Q: The target is a peptidyl-prolyl cis-trans isomerase from the Terrabacteria group.

Target sequence: MIILSIKNLGDITIELDYKNAPNTCANFVDLVNKGFYNGLTFHRIIKGFMIQGGDPEGTGVGGPDYGIKGEFRSNGVKNMLSHQRGVISMARAQDPDSAGSQFFICDKNDEFLDGNYAAFGRVVKGMDVVDQIASMPKGRNDKPLAPIIIEKAVAQNEPEPHPVVIR

Starting minibinder: SDEEYAQKAKENAIGVKYFLKALKDEGFITNPKSIEVFKELSKVIAKLLELLEEYAKTKSSEVIEEIEEAWEESKKLVNELHKAM

A model of the two together, with the target as the first chain:
């Protein structure tokens, strides 16, 4: 499981779906184990849709110095995990293979994303924390007025990650 | 039930509306085909939200049928938008 400890709010516990998105899960665990997400934020929040974070720059354009193959149907990968409330998925640019570190968590059912985004897990504990984040005050471009900080990310009982990356 | 269906349709339509705004804000709607599909999807979502307001007032089963048609069209247009981008 992955545990995201959100400063002053509590923990979000995520179960990963290696069956549907094996390389996406491996990449996420690798970044967690390297401490990549520690101190990063949720930089875009939209109540009724999703919360988005994991950008080291906090701008929506940052990430690691690589991408990963988009594990979704329109990109030739069978992924049957539907974007239901609590599902975690990878943010990306227009290029289907441009996901790196940015992710989003659905605060409502967003099935219209199915087949075009790499869903890779689900929140099993802490949806109340997700809902609190989604309800925070925001300004322009849906950016929270105060930083919403991932104080620490840890992996528990996950296999050693061997992600395939695109440089 | 019709009420549960309409609630799901409403959540979906609002989600698509926010998604379309996000795509536009990120600068992903740039080529002529993606602009065309974006406009058409925006119209279908606006119509779907109007139908959902009408359903809330009338509880009409005929309005539910119109909602079903608009929602299916929106699903097709979402897929077309991704292909066009």
């Amino acid at each position: 499981m992955i545990i995201l400890s959100i400063k002053n709010l509590g923990d979000i516990t995520i179960e990963l779906d290696y069956k549907n998105a094996p390389n996406t899960c491996a990449n996420f665990v690798d970044l967690v184990n390297k401490g990549f997400y520690n101190g990063l934020t949720f930089h875009r929040i939209i109540k009724g849709f999703m919360i988005q974070g994991g950008d080291p720059e906090g701008t929506g354009v940052g990430g690691p110095d690589y991408g990963i193959k988009g594990e979704f149907r329109s990109n030739g990968v069978k992924n049957m995990l539907s974007h239901q409330r609590g599902v975690i998925s990878m943010a990306r640019a227009q290029d289907p293979d441009s996901a790196g570190s940015q992710f989003f968590i659905c605060d409502k059912n967003d099935e219209f994303l199915d087949g075009n985004y790499a869903a890779f897990g689900r929140v099993v504990k802490g949806m109340d924390v997700v809902d609190q984040i989604a309800s925070m005050p925001k300004g322009r471009n849906d950016k929270p007025l105060a930083p919403i900080i991932i104080e620490k990310a840890v992996a528990q009982n996950e296999p050693e990650p061997h992600p395939v990356v695109i440089r | 039930s019709d009420e549960e269906y309409a609630q799901k349709a409403k959540e979906n339509a609002i989600g698509v509306k926010y998604f379309l705004k996000a795509l536009k804000d990120e600068g992903f709607i740039t080529n002529p085909k993606s602009i065309e599909v974006f406009k058409e999807l925006s119209k279908v979502i606006a119509k779907l939200l109007e139908l959902l307001e009408e359903y809330a007032k009338t509880k009409s089963s005929e309005v539910i049928e119109e909602i079903e048609e608009a929602w299916e069209e929106s699903k097709k247009l979402v897929n077309e938008l991704h292909k066009a981008m």

A: Every structure and outcome here is computed rather than measured, with each effect drawn from comparing predicted interfaces.

Q: Does F19I reduce the binder's affinity for the target?

A: Yes, predicted affinity falls sharply. The binder's F19, in helix 1, nestles against target F49, F112, L113 and Y117, a largely aromatic patch. With isoleucine, the binder cannot be placed reliably. A shorter, branched side chain probably cannot stand in for the ring. The starting design remains the parent, on which the next substitution is made.

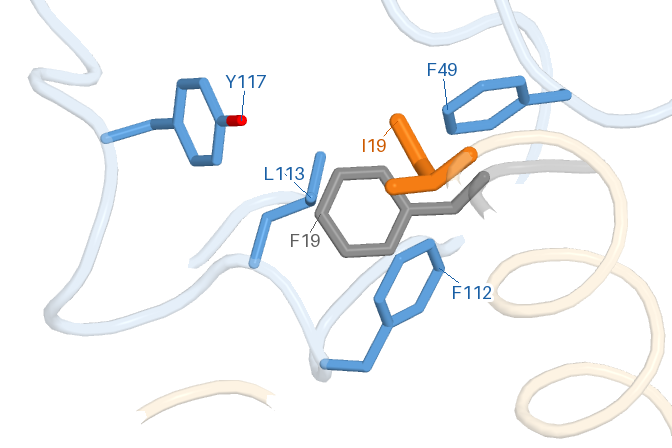
F19I beside target F49, F112, L113 and Y117, with the old side chain gray, the new one orange and target residues blue. Here and below, any dashes link polar atoms that lie close in one sampled model; the text follows the consensus of the predictions, so the two can differ.

Q: So if I introduce F28W, does binding go down?

A: No, predicted binding goes up. In a binder loop, F28 lies against target A93 and Q94, with a backbone hydrogen bond to Q94. Tryptophan keeps all this, and its larger ring reaches target R92. Binder E11 also gains contacts with target K108 and N109, so the benefit may not be purely local. F28W joins the parent.

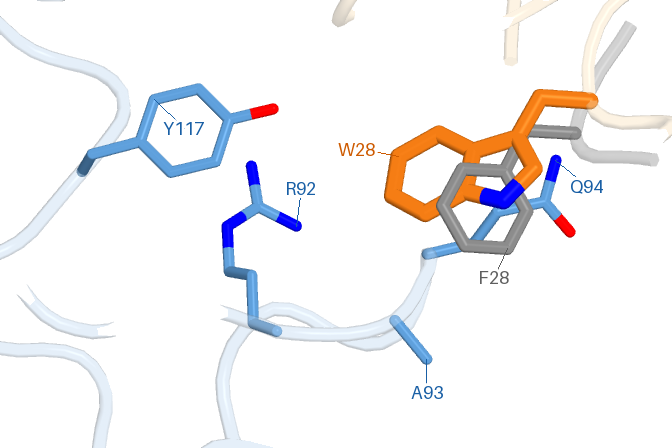
F28W with target R92, A93, Q94 and Y117.

Q: Does E26W make the binder bind better?

A: No, it is predicted to bind far worse. E26, in the binder's first helix, forms a salt bridge with target R44. Tryptophan rests against that arginine but cannot pair with its charge, which likely explains the drop. Binder E11 and N12 lose contacts too. The parent is unchanged.

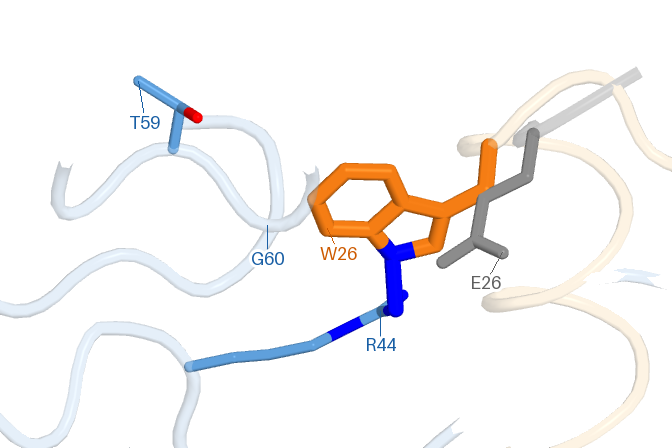
E26W with target R44, T59 and G60.

Q: Does the E26D variant outperform the parent?

A: Yes, it is predicted to, and E26D is carried forward. Aspartate keeps the salt bridge to target R44 with a shorter side chain. Binder K21 gains a salt bridge to target D142, although binder D25 now sits near that same negative charge and E11 loses its recent contacts. The shorter acid may seat the helix more favorably.

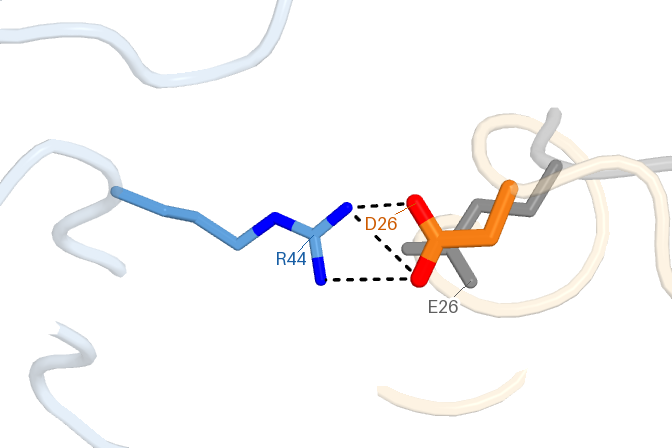
E26D with target R44.

Q: Does F19V lower affinity in this round?

A: Yes, predicted affinity drops steeply, so the parent keeps F19. Where the ring meets target F49, F112, L113 and Y117, valine yields no dependable binding arrangement. Like isoleucine, it branches next to the backbone and probably leaves much of the patch uncovered.

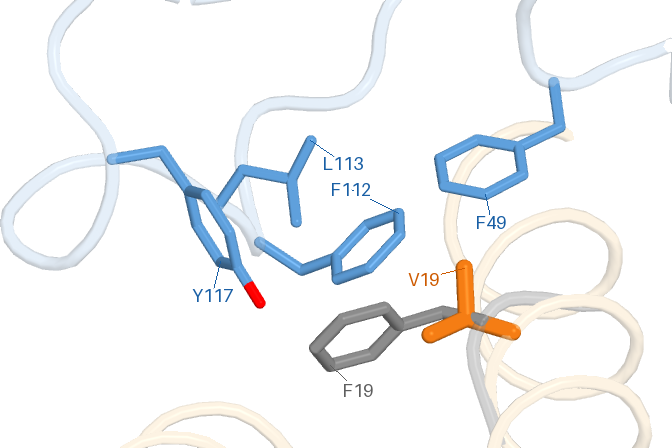
F19V with target F49, F112, L113 and Y117.

Q: If I introduce M85E, does binding go down?

A: Yes, predicted binding drops. M85, at the binder's C-terminus, only grazes target Q94, whereas glutamate hydrogen-bonds to it. That added bond does not explain the loss, though moving a charge partly out of water may carry a cost. M85 stays.

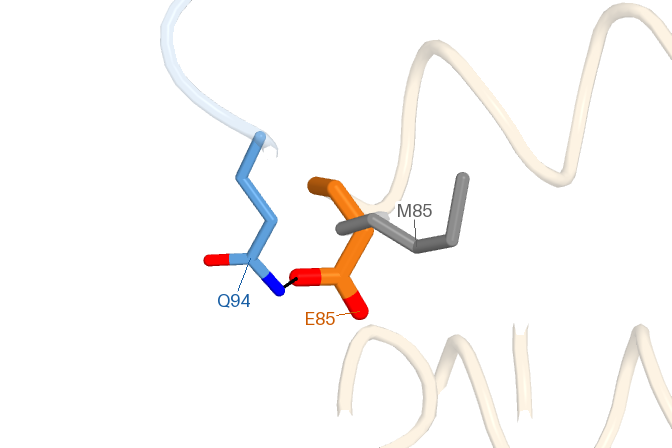
M85E with target Q94.

Q: Does Y18G make it bind better?

A: Yes, predicted binding goes up, and this becomes the parent. Y18 in binder helix 1 leans on target I46 and F49, which glycine hardly reaches. Meanwhile, binder I14 settles against target G48 and binder K21 against target D142. Binder H82 trades its contacts with target Y117 for a hydrogen bond to the backbone of target F112. Removing the bulky ring may let the binder sit closer.

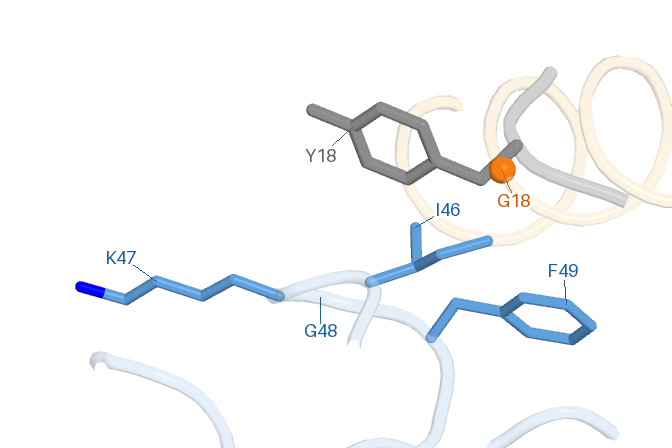
Y18G with target I46, K47, G48 and F49.

Q: Does the reversal W28F outperform this parent?

A: No, they are predicted to perform alike. Phenylalanine keeps the loop's contacts with target A93 and Q94 but gives up R92, and binder M85 loses a backbone hydrogen bond to target Q94. Tryptophan's earlier advantage may depend on the surrounding sequence, which has since changed. W28 is retained.

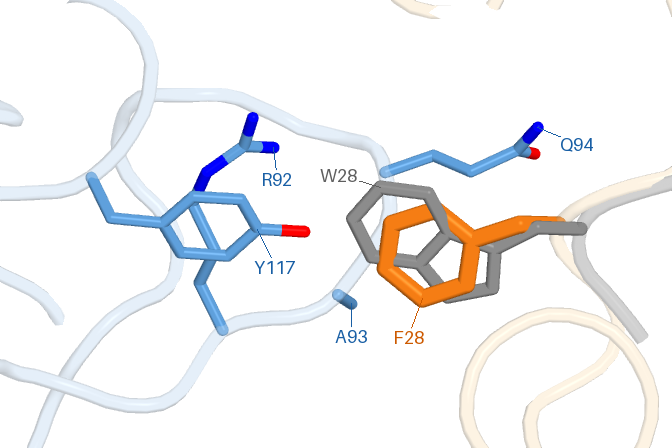
W28F with target R92, A93, Q94 and Y117.

Q: Does G15V reduce affinity?

A: Yes, modelled affinity decreases greatly. G15 in binder helix 1 skims target G48, F49, D110 and F112. Valine presses on the latter three, but the contacts that binder I14, K21 and H82 gain with Y18G disappear. The added bulk probably wedges the helix away from the target. The parent keeps glycine.

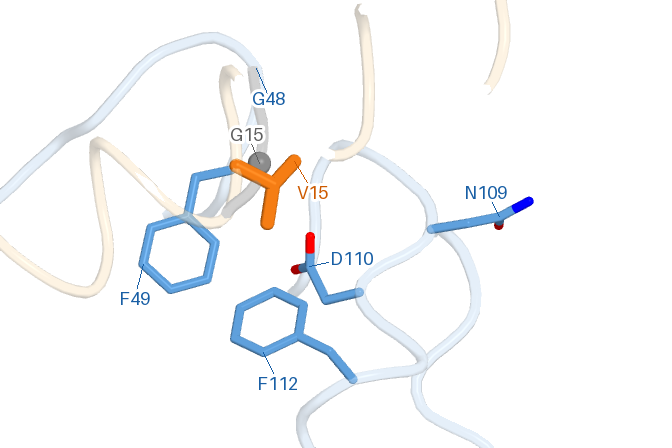
G15V with target G48, F49, N109, D110 and F112.

Q: And if I introduce A22I, does binding go down?

A: No, predicted binding holds steady. A22 in binder helix 1 makes only light contact with target R44, I46 and F49. Isoleucine fits against these and target M50. There seems to be room for it, but the extra packing brings no clear gain, so A22 stays.

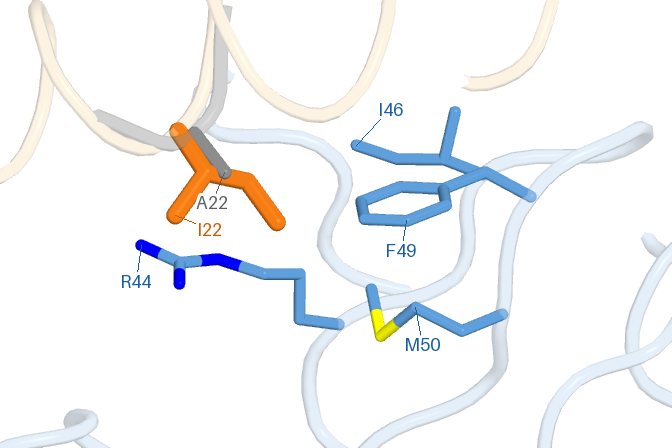
A22I with target R44, I46, F49 and M50.

Q: Does F19E improve binding?

A: No, it is expected to bind far worse and is set aside. With glutamate replacing the binder's ring against target F49, F112, L113 and Y117, no trustworthy placement emerges. Burying a charge among those hydrophobic side chains is probably costly.

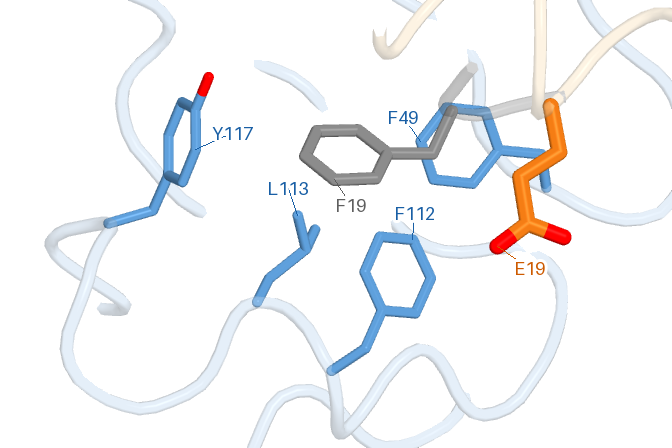
F19E with target F49, F112, L113 and Y117.

Q: Does the F19L variant outperform the parent?

A: No, it is predicted to underperform, though less severely than the other substitutions here. Leucine still meets target F49, F112 and L113 but misses Y117. Binder H82 shifts from the backbone of target F112 to Y117, among other hydrogen bond changes. Leucine seems only a partial substitute for the ring, and F19 remains.

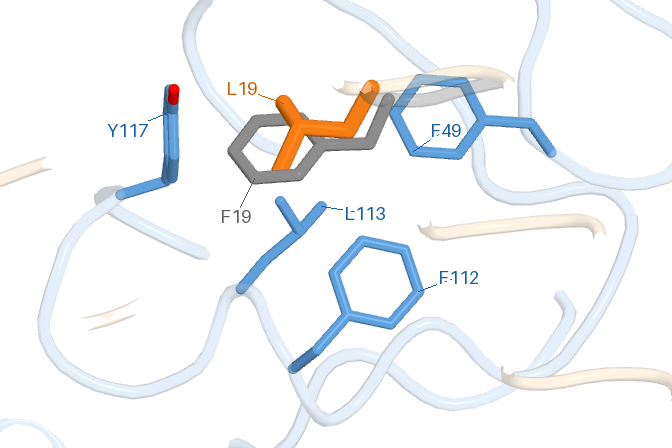
F19L with target F49, F112, L113 and Y117.

Q: Does W28T reduce affinity in this round?

A: No, predicted affinity seems steady. Threonine merely brushes target Q94, giving up the binder loop's packing against target R92, A93 and Q94 along with its backbone hydrogen bond. The contacts do not explain why this costs so little. The parent keeps W28.

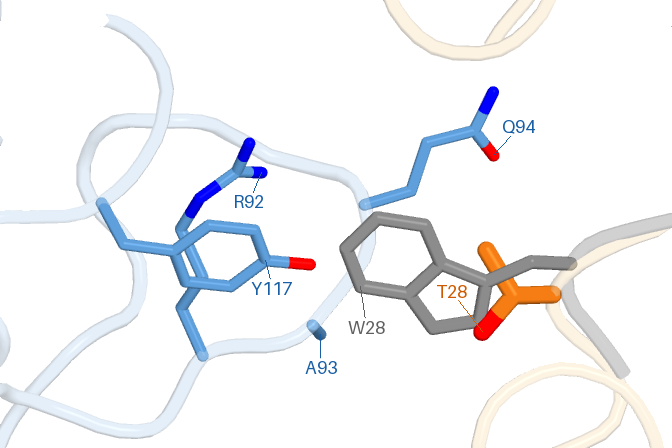
W28T with target R92, A93, Q94 and Y117.

Q: So if I introduce L23V, does binding drop?

A: No, it is predicted to hold. L23 in binder helix 1 only just reaches target Y117, and the smaller valine has no consistent target contact. There is apparently little to lose here, and the parent is unchanged.

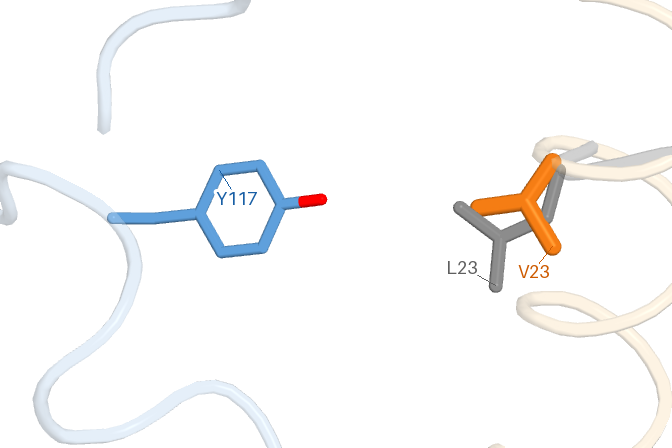
L23V with target Y117.

Q: Does D26P make the binder bind better?

A: No, predicted binding is much worse, so D26 stays. Proline loses the salt bridge and scarcely contacts target R44. Binder D25 gains a backbone hydrogen bond to that arginine, but binder W28 loses its packing against target Q94, and binder H82 rearranges. The missing charge probably matters, as with tryptophan here, and proline may also distort helix 1.

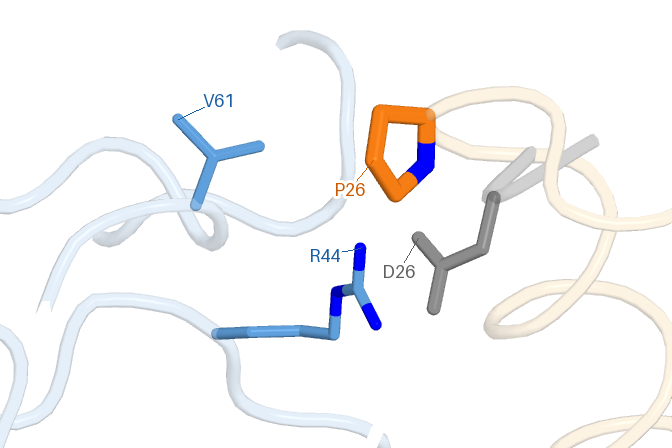
D26P with target R44 and V61.

Q: Does the W28M variant outperform the parent?

A: No, their predicted binding is alike, and W28 stays. Methionine's flexible chain lies along target A93 and Q94, without tryptophan's contact with target R92 or the backbone hydrogen bond. This binder loop position appears tolerant in the current parent.

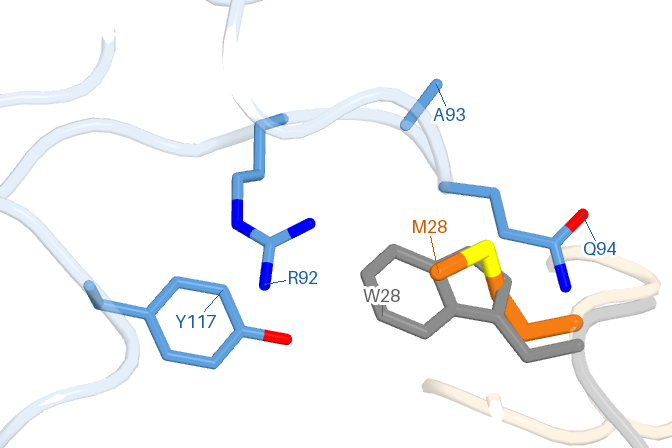
W28M with target R92, A93, Q94 and Y117.

Q: Which design comes out best overall?

A: The one carrying Y18G, E26D and F28W. It is predicted to bind far better than the start, and its interface is modelled with confidence.

Its sequence: SDEEYAQKAKENAIGVKGFLKALKDDGWITNPKSIEVFKELSKVIAKLLELLEEYAKTKSSEVIEEIEEAWEESKKLVNELHKAM

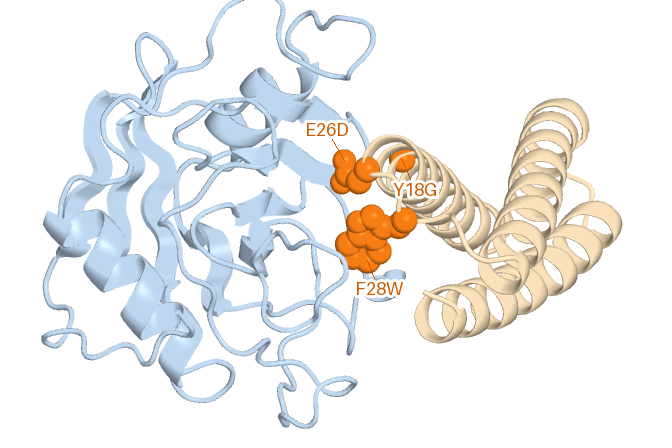
The final complex, with the target pale blue, the binder pale orange and the side chains that differ from the start as orange spheres.

Q: What does this target want from a binder?

A: The predictions favor two anchors on binder helix 1. One is phenylalanine at 19, against target F49, F112, L113 and Y117. The other is an acid at 26, preferably aspartate, paired with target R44. They also favor glycine over valine at 15 and over tyrosine at 18, probably because it allows a close approach.

Around these, binder I14 meets target G48, binder K21 pairs with target D142, and binder V16, V78 and H82 contact target F112, though no substitution tests them directly. Tryptophan at binder position 28 helps early, but phenylalanine, threonine and methionine later do about as well. Binder positions 22 and 23 accept the hydrophobic swaps tried.

The predictions argue against aliphatic or acidic replacements for the binder's F19, bulk at 15, loss of the acid at 26 and glutamate at 85.